# A helical minibinder against a pyridoxamine 5'-phosphate oxidase domain protein

The target is an Actinomycetota protein containing a putative pyridoxamine 5'-phosphate oxidase domain. Its site combines a helix bearing aromatic side chains, neighboring strands, and loops with several arginines.

Target sequence: MAEEVDYEDLTTMRLSEAEVEQMLENGGECIFNWTTKEGYPVGVVVAFVYQDGKIWTTCAERRKRVPALKARPQSGVVINAGGKTASFKGDSIIHTNDDDDFDELKSWFYRRLSRLDKMPDDPYVQSFAKFLDSPHRVIIETEARLVVGFDTAKFHSFTVEAMAAAEAEG

Starting binder: SEQEEYEAGKRLGKILLPDVEKLGTPEEVAKLKALMKAAAEATPDEADDAFEKLFHFAVRFRERMAAQ

Every structure here is predicted, and every statement about binding is inferred from those models rather than measured.

The binder's third helix makes most of the contacts. Its Phe51, Phe55, His56 and Val59 cover the target's aromatic patch of Tyr124, Phe128 and Phe131, while its Asp48 and Asp49 pair with target Arg62 and Arg63. Each step mutates the working design, the best binder so far, and only improvements are carried forward.

## The first helix and the arginine loop

Glu5Gln + Leu16Lys leaves predicted affinity about the same. Binder residue 5 moves from target Lys130 to Phe131. The new Lys16 largely lets go of target Tyr124, but binder Leu17 settles against that ring, perhaps compensating.

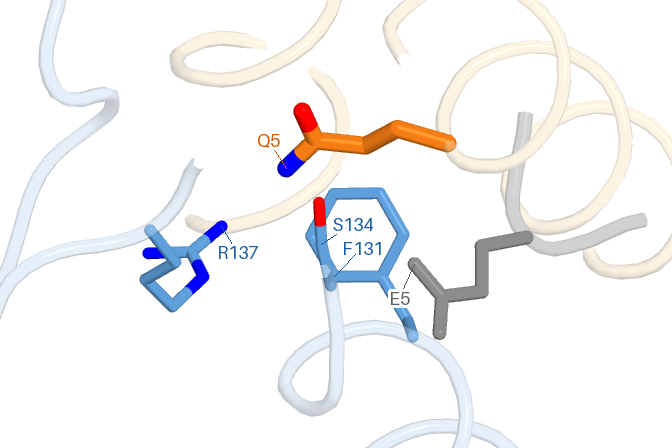
Glu5Gln near target Phe131, Ser134 and Arg137, with the old side chain overlaid in gray, the new one orange and target residues blue. The close-ups each come from a single predicted structure, whose polar contacts are dashed; a bond that most other predictions lack is treated as absent in the text.

Pro44Phe is predicted to impair binding severely. Either residue only grazes target Arg62, but binder Lys31 and Glu52 lose their salt bridges, and target Tyr124 exchanges binder Val59 for Ile15. Proline may help set the start of the third helix.

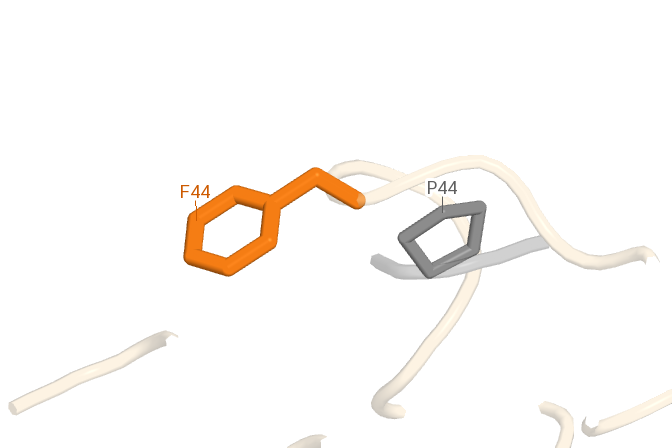
Pro44Phe, with no target residue near enough to draw.

With Glu4His, predicted affinity falls. Neither side chain holds a steady contact. Target Arg62 pairs with binder Glu2 instead of Asp48, which turns to target Arg137 and the Ala60 backbone. This reshuffling does not clearly explain the loss.

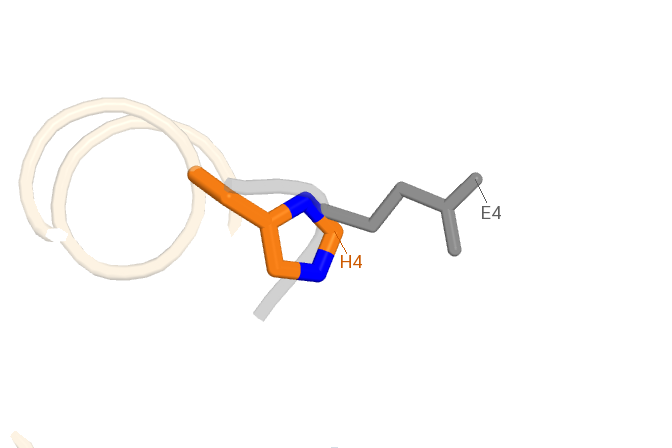
Glu4His, overlaid on the new pose, with no target residue in drawing range.

Asp45Trp is computed to be neutral. The tryptophan keeps the backbone hydrogen bond to target Arg63, adds one to Arg62 and lies against that residue, with no net benefit.

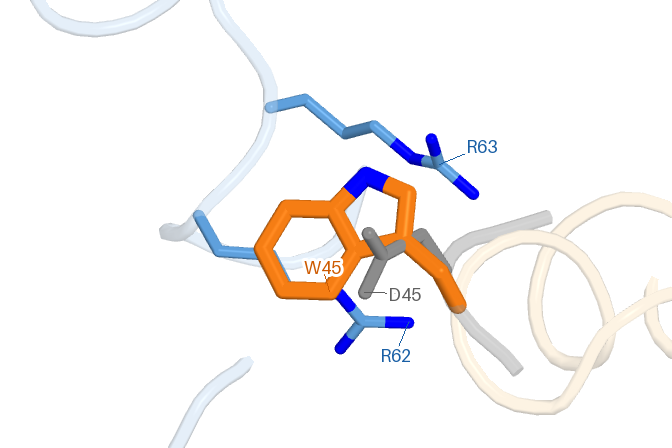
Asp45Trp beside target Arg62 and Arg63.

Ile15Val + Asp45Thr is far less likely to bind, by the model. Binder Ile15 originally skims target Tyr124, and binder Asp45 makes its backbone hydrogen bond. The variant cannot be placed reliably, so there are no new contacts to assign blame.

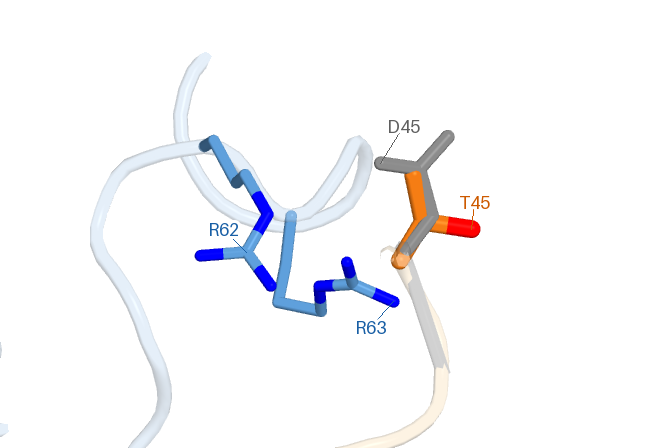
Asp45Thr, superimposed on the earlier pose, near target Arg62 and Arg63.

## Along the third helix

The modelled interface deteriorates sharply with Asp45Glu + Val59Tyr, and no dependable binding mode remains. Binder Val59 normally nestles among target Tyr124, Val125 and Phe128. Tyrosine may be too large there, although the accompanying mutation could contribute.

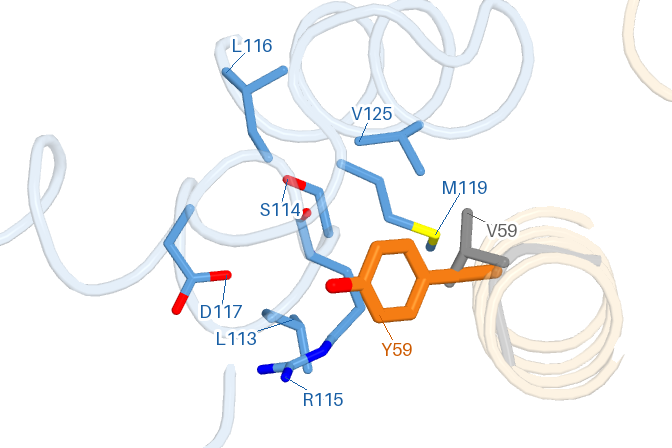
Val59Tyr, superimposed on the earlier pose, near target Leu113, Arg115, Met119 and Val125.

Asp45Trp + Arg62Phe is computed to be strongly unfavorable. Binder Arg62 gives up its salt bridge to target Asp122, and the phenylalanine reaches toward target Tyr124, Val125 and Phe128. Binder Val59 loses touch with that tyrosine, and Trp45 has no steady contact. Since Asp45Trp alone is neutral, the likelier cause is the phenylalanine, through lost charge pairing or crowding.

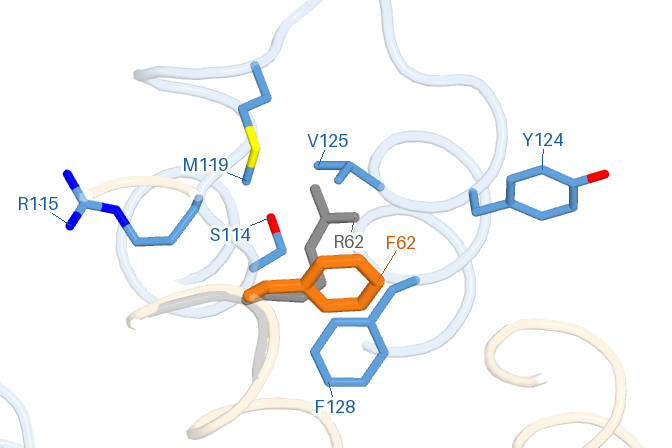
Arg62Phe, overlaid on the new pose, among target Arg115, Met119, Tyr124, Val125 and Phe128.

Val59Ile makes predicted affinity fall steeply. With just one extra methylene facing the aromatic patch, the model finds no convincing placement. This suggests a tight fit around valine, consistent with the tyrosine result.

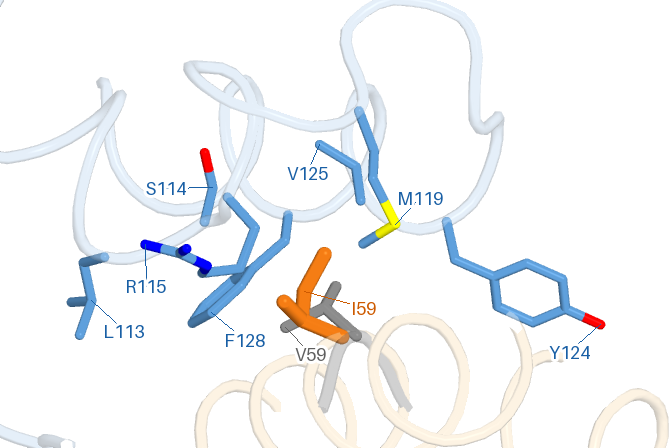
Val59Ile, superimposed on the earlier pose, near target Met119, Tyr124, Val125 and Phe128.

Glu46Arg is predicted to improve binding and enters the working design. Glutamate hardly reaches target Arg63, whereas arginine rests against it despite their like charges. Binder Asp48 also gains a salt bridge to that target arginine, possibly offsetting the repulsion, while binder Asp49 loses its bridge to target Arg65.

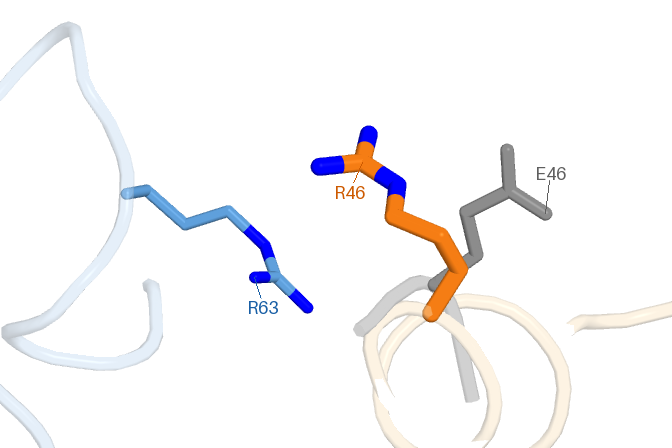
Glu46Arg beside target Arg63.

## Around the aromatic patch

With Glu5Lys + Phe51Val, predicted affinity rises, and both mutations are kept. Both positions touch target Phe131 before and after, so the contacts leave the gain unexplained. The charge reversal, the smaller hydrophobic side chain or both could be responsible.

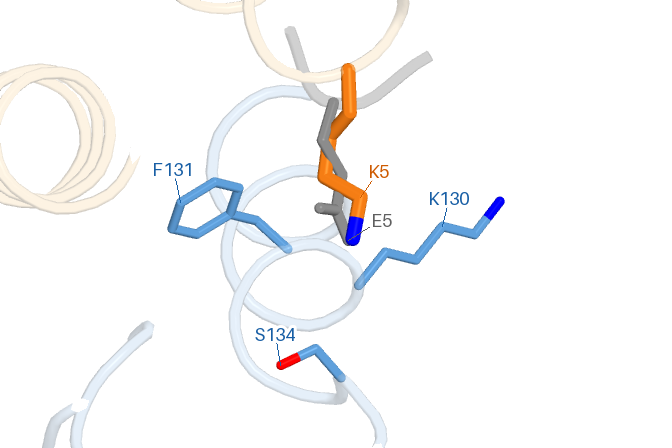
Glu5Lys near target Lys130, Phe131 and Ser134.

Ala58Gly makes the design much less likely to bind, by the model. Both residues merely brush target Tyr124, but the binder shifts: its first helix gains contacts, while its Lys31 and Asp48 lose salt bridges and its Glu52 leaves target Phe128. Glycine's flexibility may weaken the third helix.

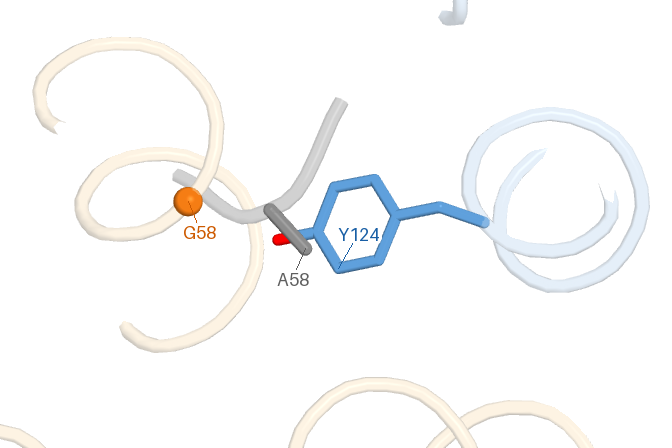
Ala58Gly beside target Tyr124.

The modelled interface improves with Glu52Leu + Ala58Met, and the pair is carried forward. Binder Leu52 trades a salt bridge with target Arg137 for contact with Leu132, staying against Phe128 and Phe131. Binder Met58 now leans on target Tyr124. Elsewhere, binder Lys5 hydrogen bonds to the target backbone at Lys130 and Asp133, while binder Asp48 releases target Arg62 and Arg63. Better hydrophobic coverage is a plausible reason, though neither mutation is tested alone.

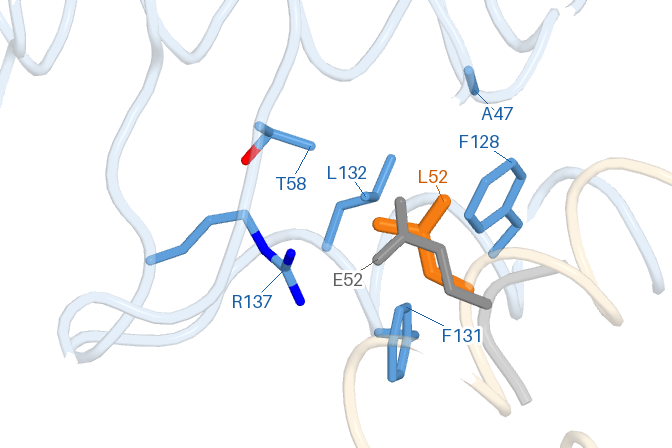
Glu52Leu among target Ala47, Thr58, Phe128, Phe131, Leu132 and Arg137.

## The polar rim and the adjoining core

Glu2Leu + Arg46Glu has little effect on predicted binding. Binder residue 2 loses its hydrogen bond to target Ser134, and binder residue 46 withdraws from target Arg63, while binder Lys53 gains packing against target Val45. Arg46 stays in the working design, but seems dispensable in this combination.

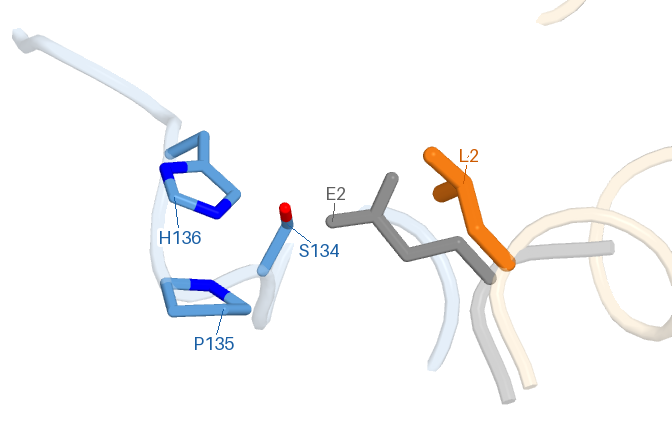
Glu2Leu near target Ser134, Pro135 and His136.

Predicted affinity holds level with Phe55Tyr. The ring retains its contacts with target Ser127, Phe128 and Phe131 and adds a hydrogen bond to the serine. That bond may only repay the cost of removing water from the hydroxyl.

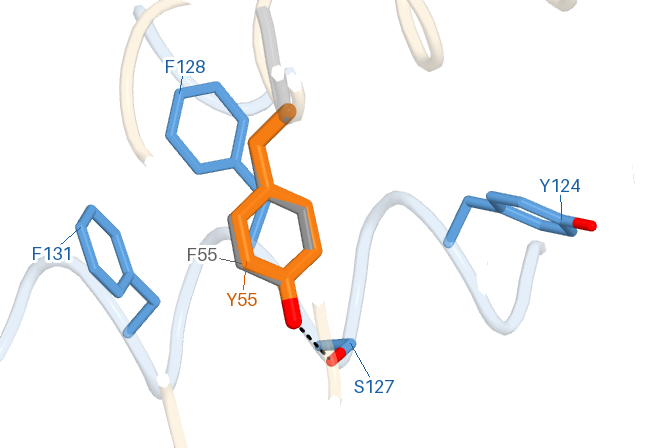
Phe55Tyr among target Tyr124, Ser127, Phe128 and Phe131.

Lys31Glu, in the second helix, leaves the design about as likely to bind, by the model. A salt bridge to target Glu29 becomes a close pair of negative charges, suggesting that this bridge contributes little.

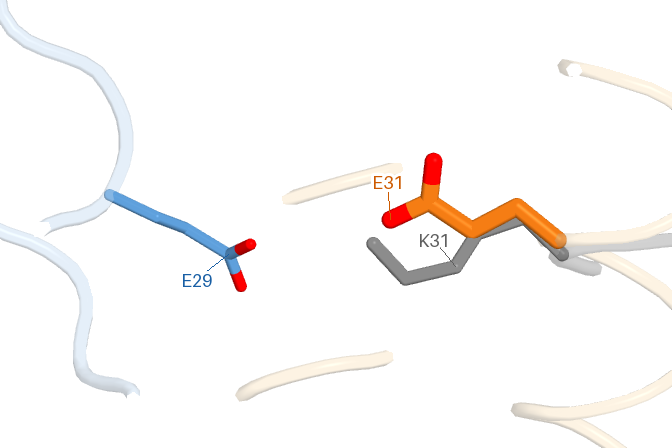
Lys31Glu opposite target Glu29.

Tyr6Asp + His56Tyr is computed to make no appreciable difference. Binder residue 6 mostly loses target Phe131. Binder Tyr56 keeps the histidine's contacts, reaches target Glu29 and Leu113, and hydrogen bonds to the target's Gly28 backbone. A loss and a gain may cancel, or both may be small.

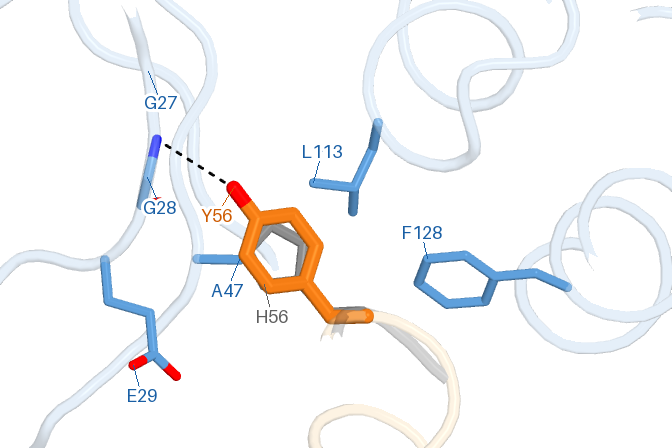
His56Tyr near target Gly28, Glu29, Ala47, Leu113 and Phe128.

Ala8Ile + Met58Phe is predicted to impair binding greatly. Binder Ala8 only just meets target Ser127, and isoleucine finds no steady partner. Binder Phe58 still lies against target Tyr124, but binder Leu12 loses its backbone hydrogen bond to that tyrosine, and binder Lys5 loses contacts with target Lys130 and Asp133. Either bulkier side chain could be displacing the first helix.

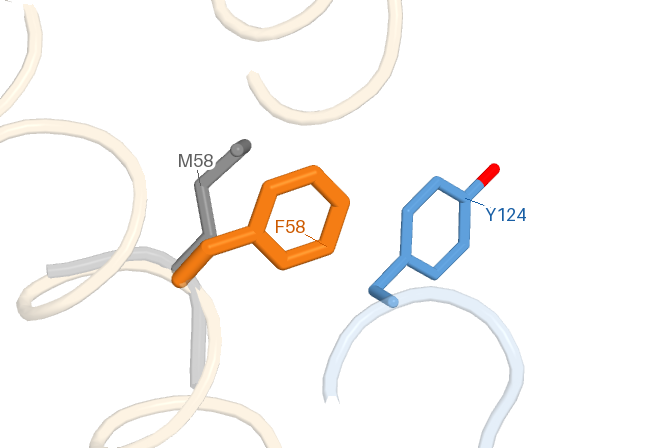
Met58Phe beside target Tyr124.

## The interface as a whole

The best design carries Glu5Lys + Glu46Arg + Phe51Val + Glu52Leu + Ala58Met. Its interface is modelled with confidence, and its predicted binding is far better than that of the starting binder.

Final sequence: SEQEKYEAGKRLGKILLPDVEKLGTPEEVAKLKALMKAAAEATPDRADDAVLKLFHFMVRFRERMAAQ

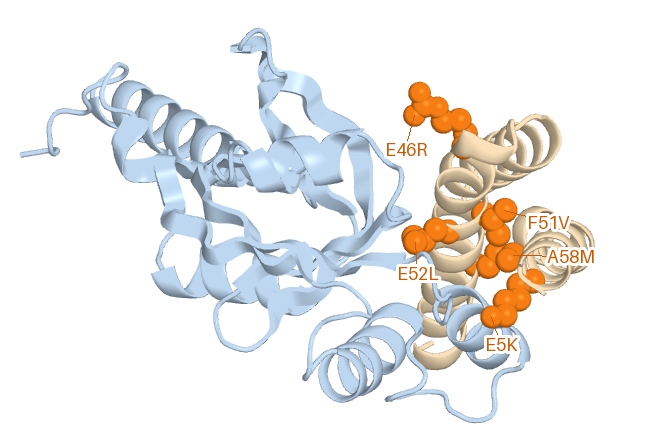
The final complex, with the target pale blue, the binder pale orange and the mutated side chains as orange spheres.

The predictions favor a closely fitted hydrophobic face over target Tyr124, Phe128 and Phe131. On the binder, that means valine at 59, phenylalanine or tyrosine at 55, and leucine at 52 together with methionine at 58. Valine at 51 is favored in combination with lysine at 5, and a ring at 56 covers target Gly28 and Ala47.

Around this core, the favored design sets binder Asp45, Asp48 and Asp49 against target Arg62, Arg63 and Arg137, with a context-dependent benefit from binder Arg46. At the other end, binder Arg62 and Glu63 pair with target Asp122 and Arg115.

The models argue against enlarging binder residue 59, putting glycine at 58, or replacing binder Pro44 or Arg62 with phenylalanine. Histidine at 4 and added bulk at 8 and 58 together are also disfavored. An extra hydrogen bond or contact does not by itself raise predicted affinity.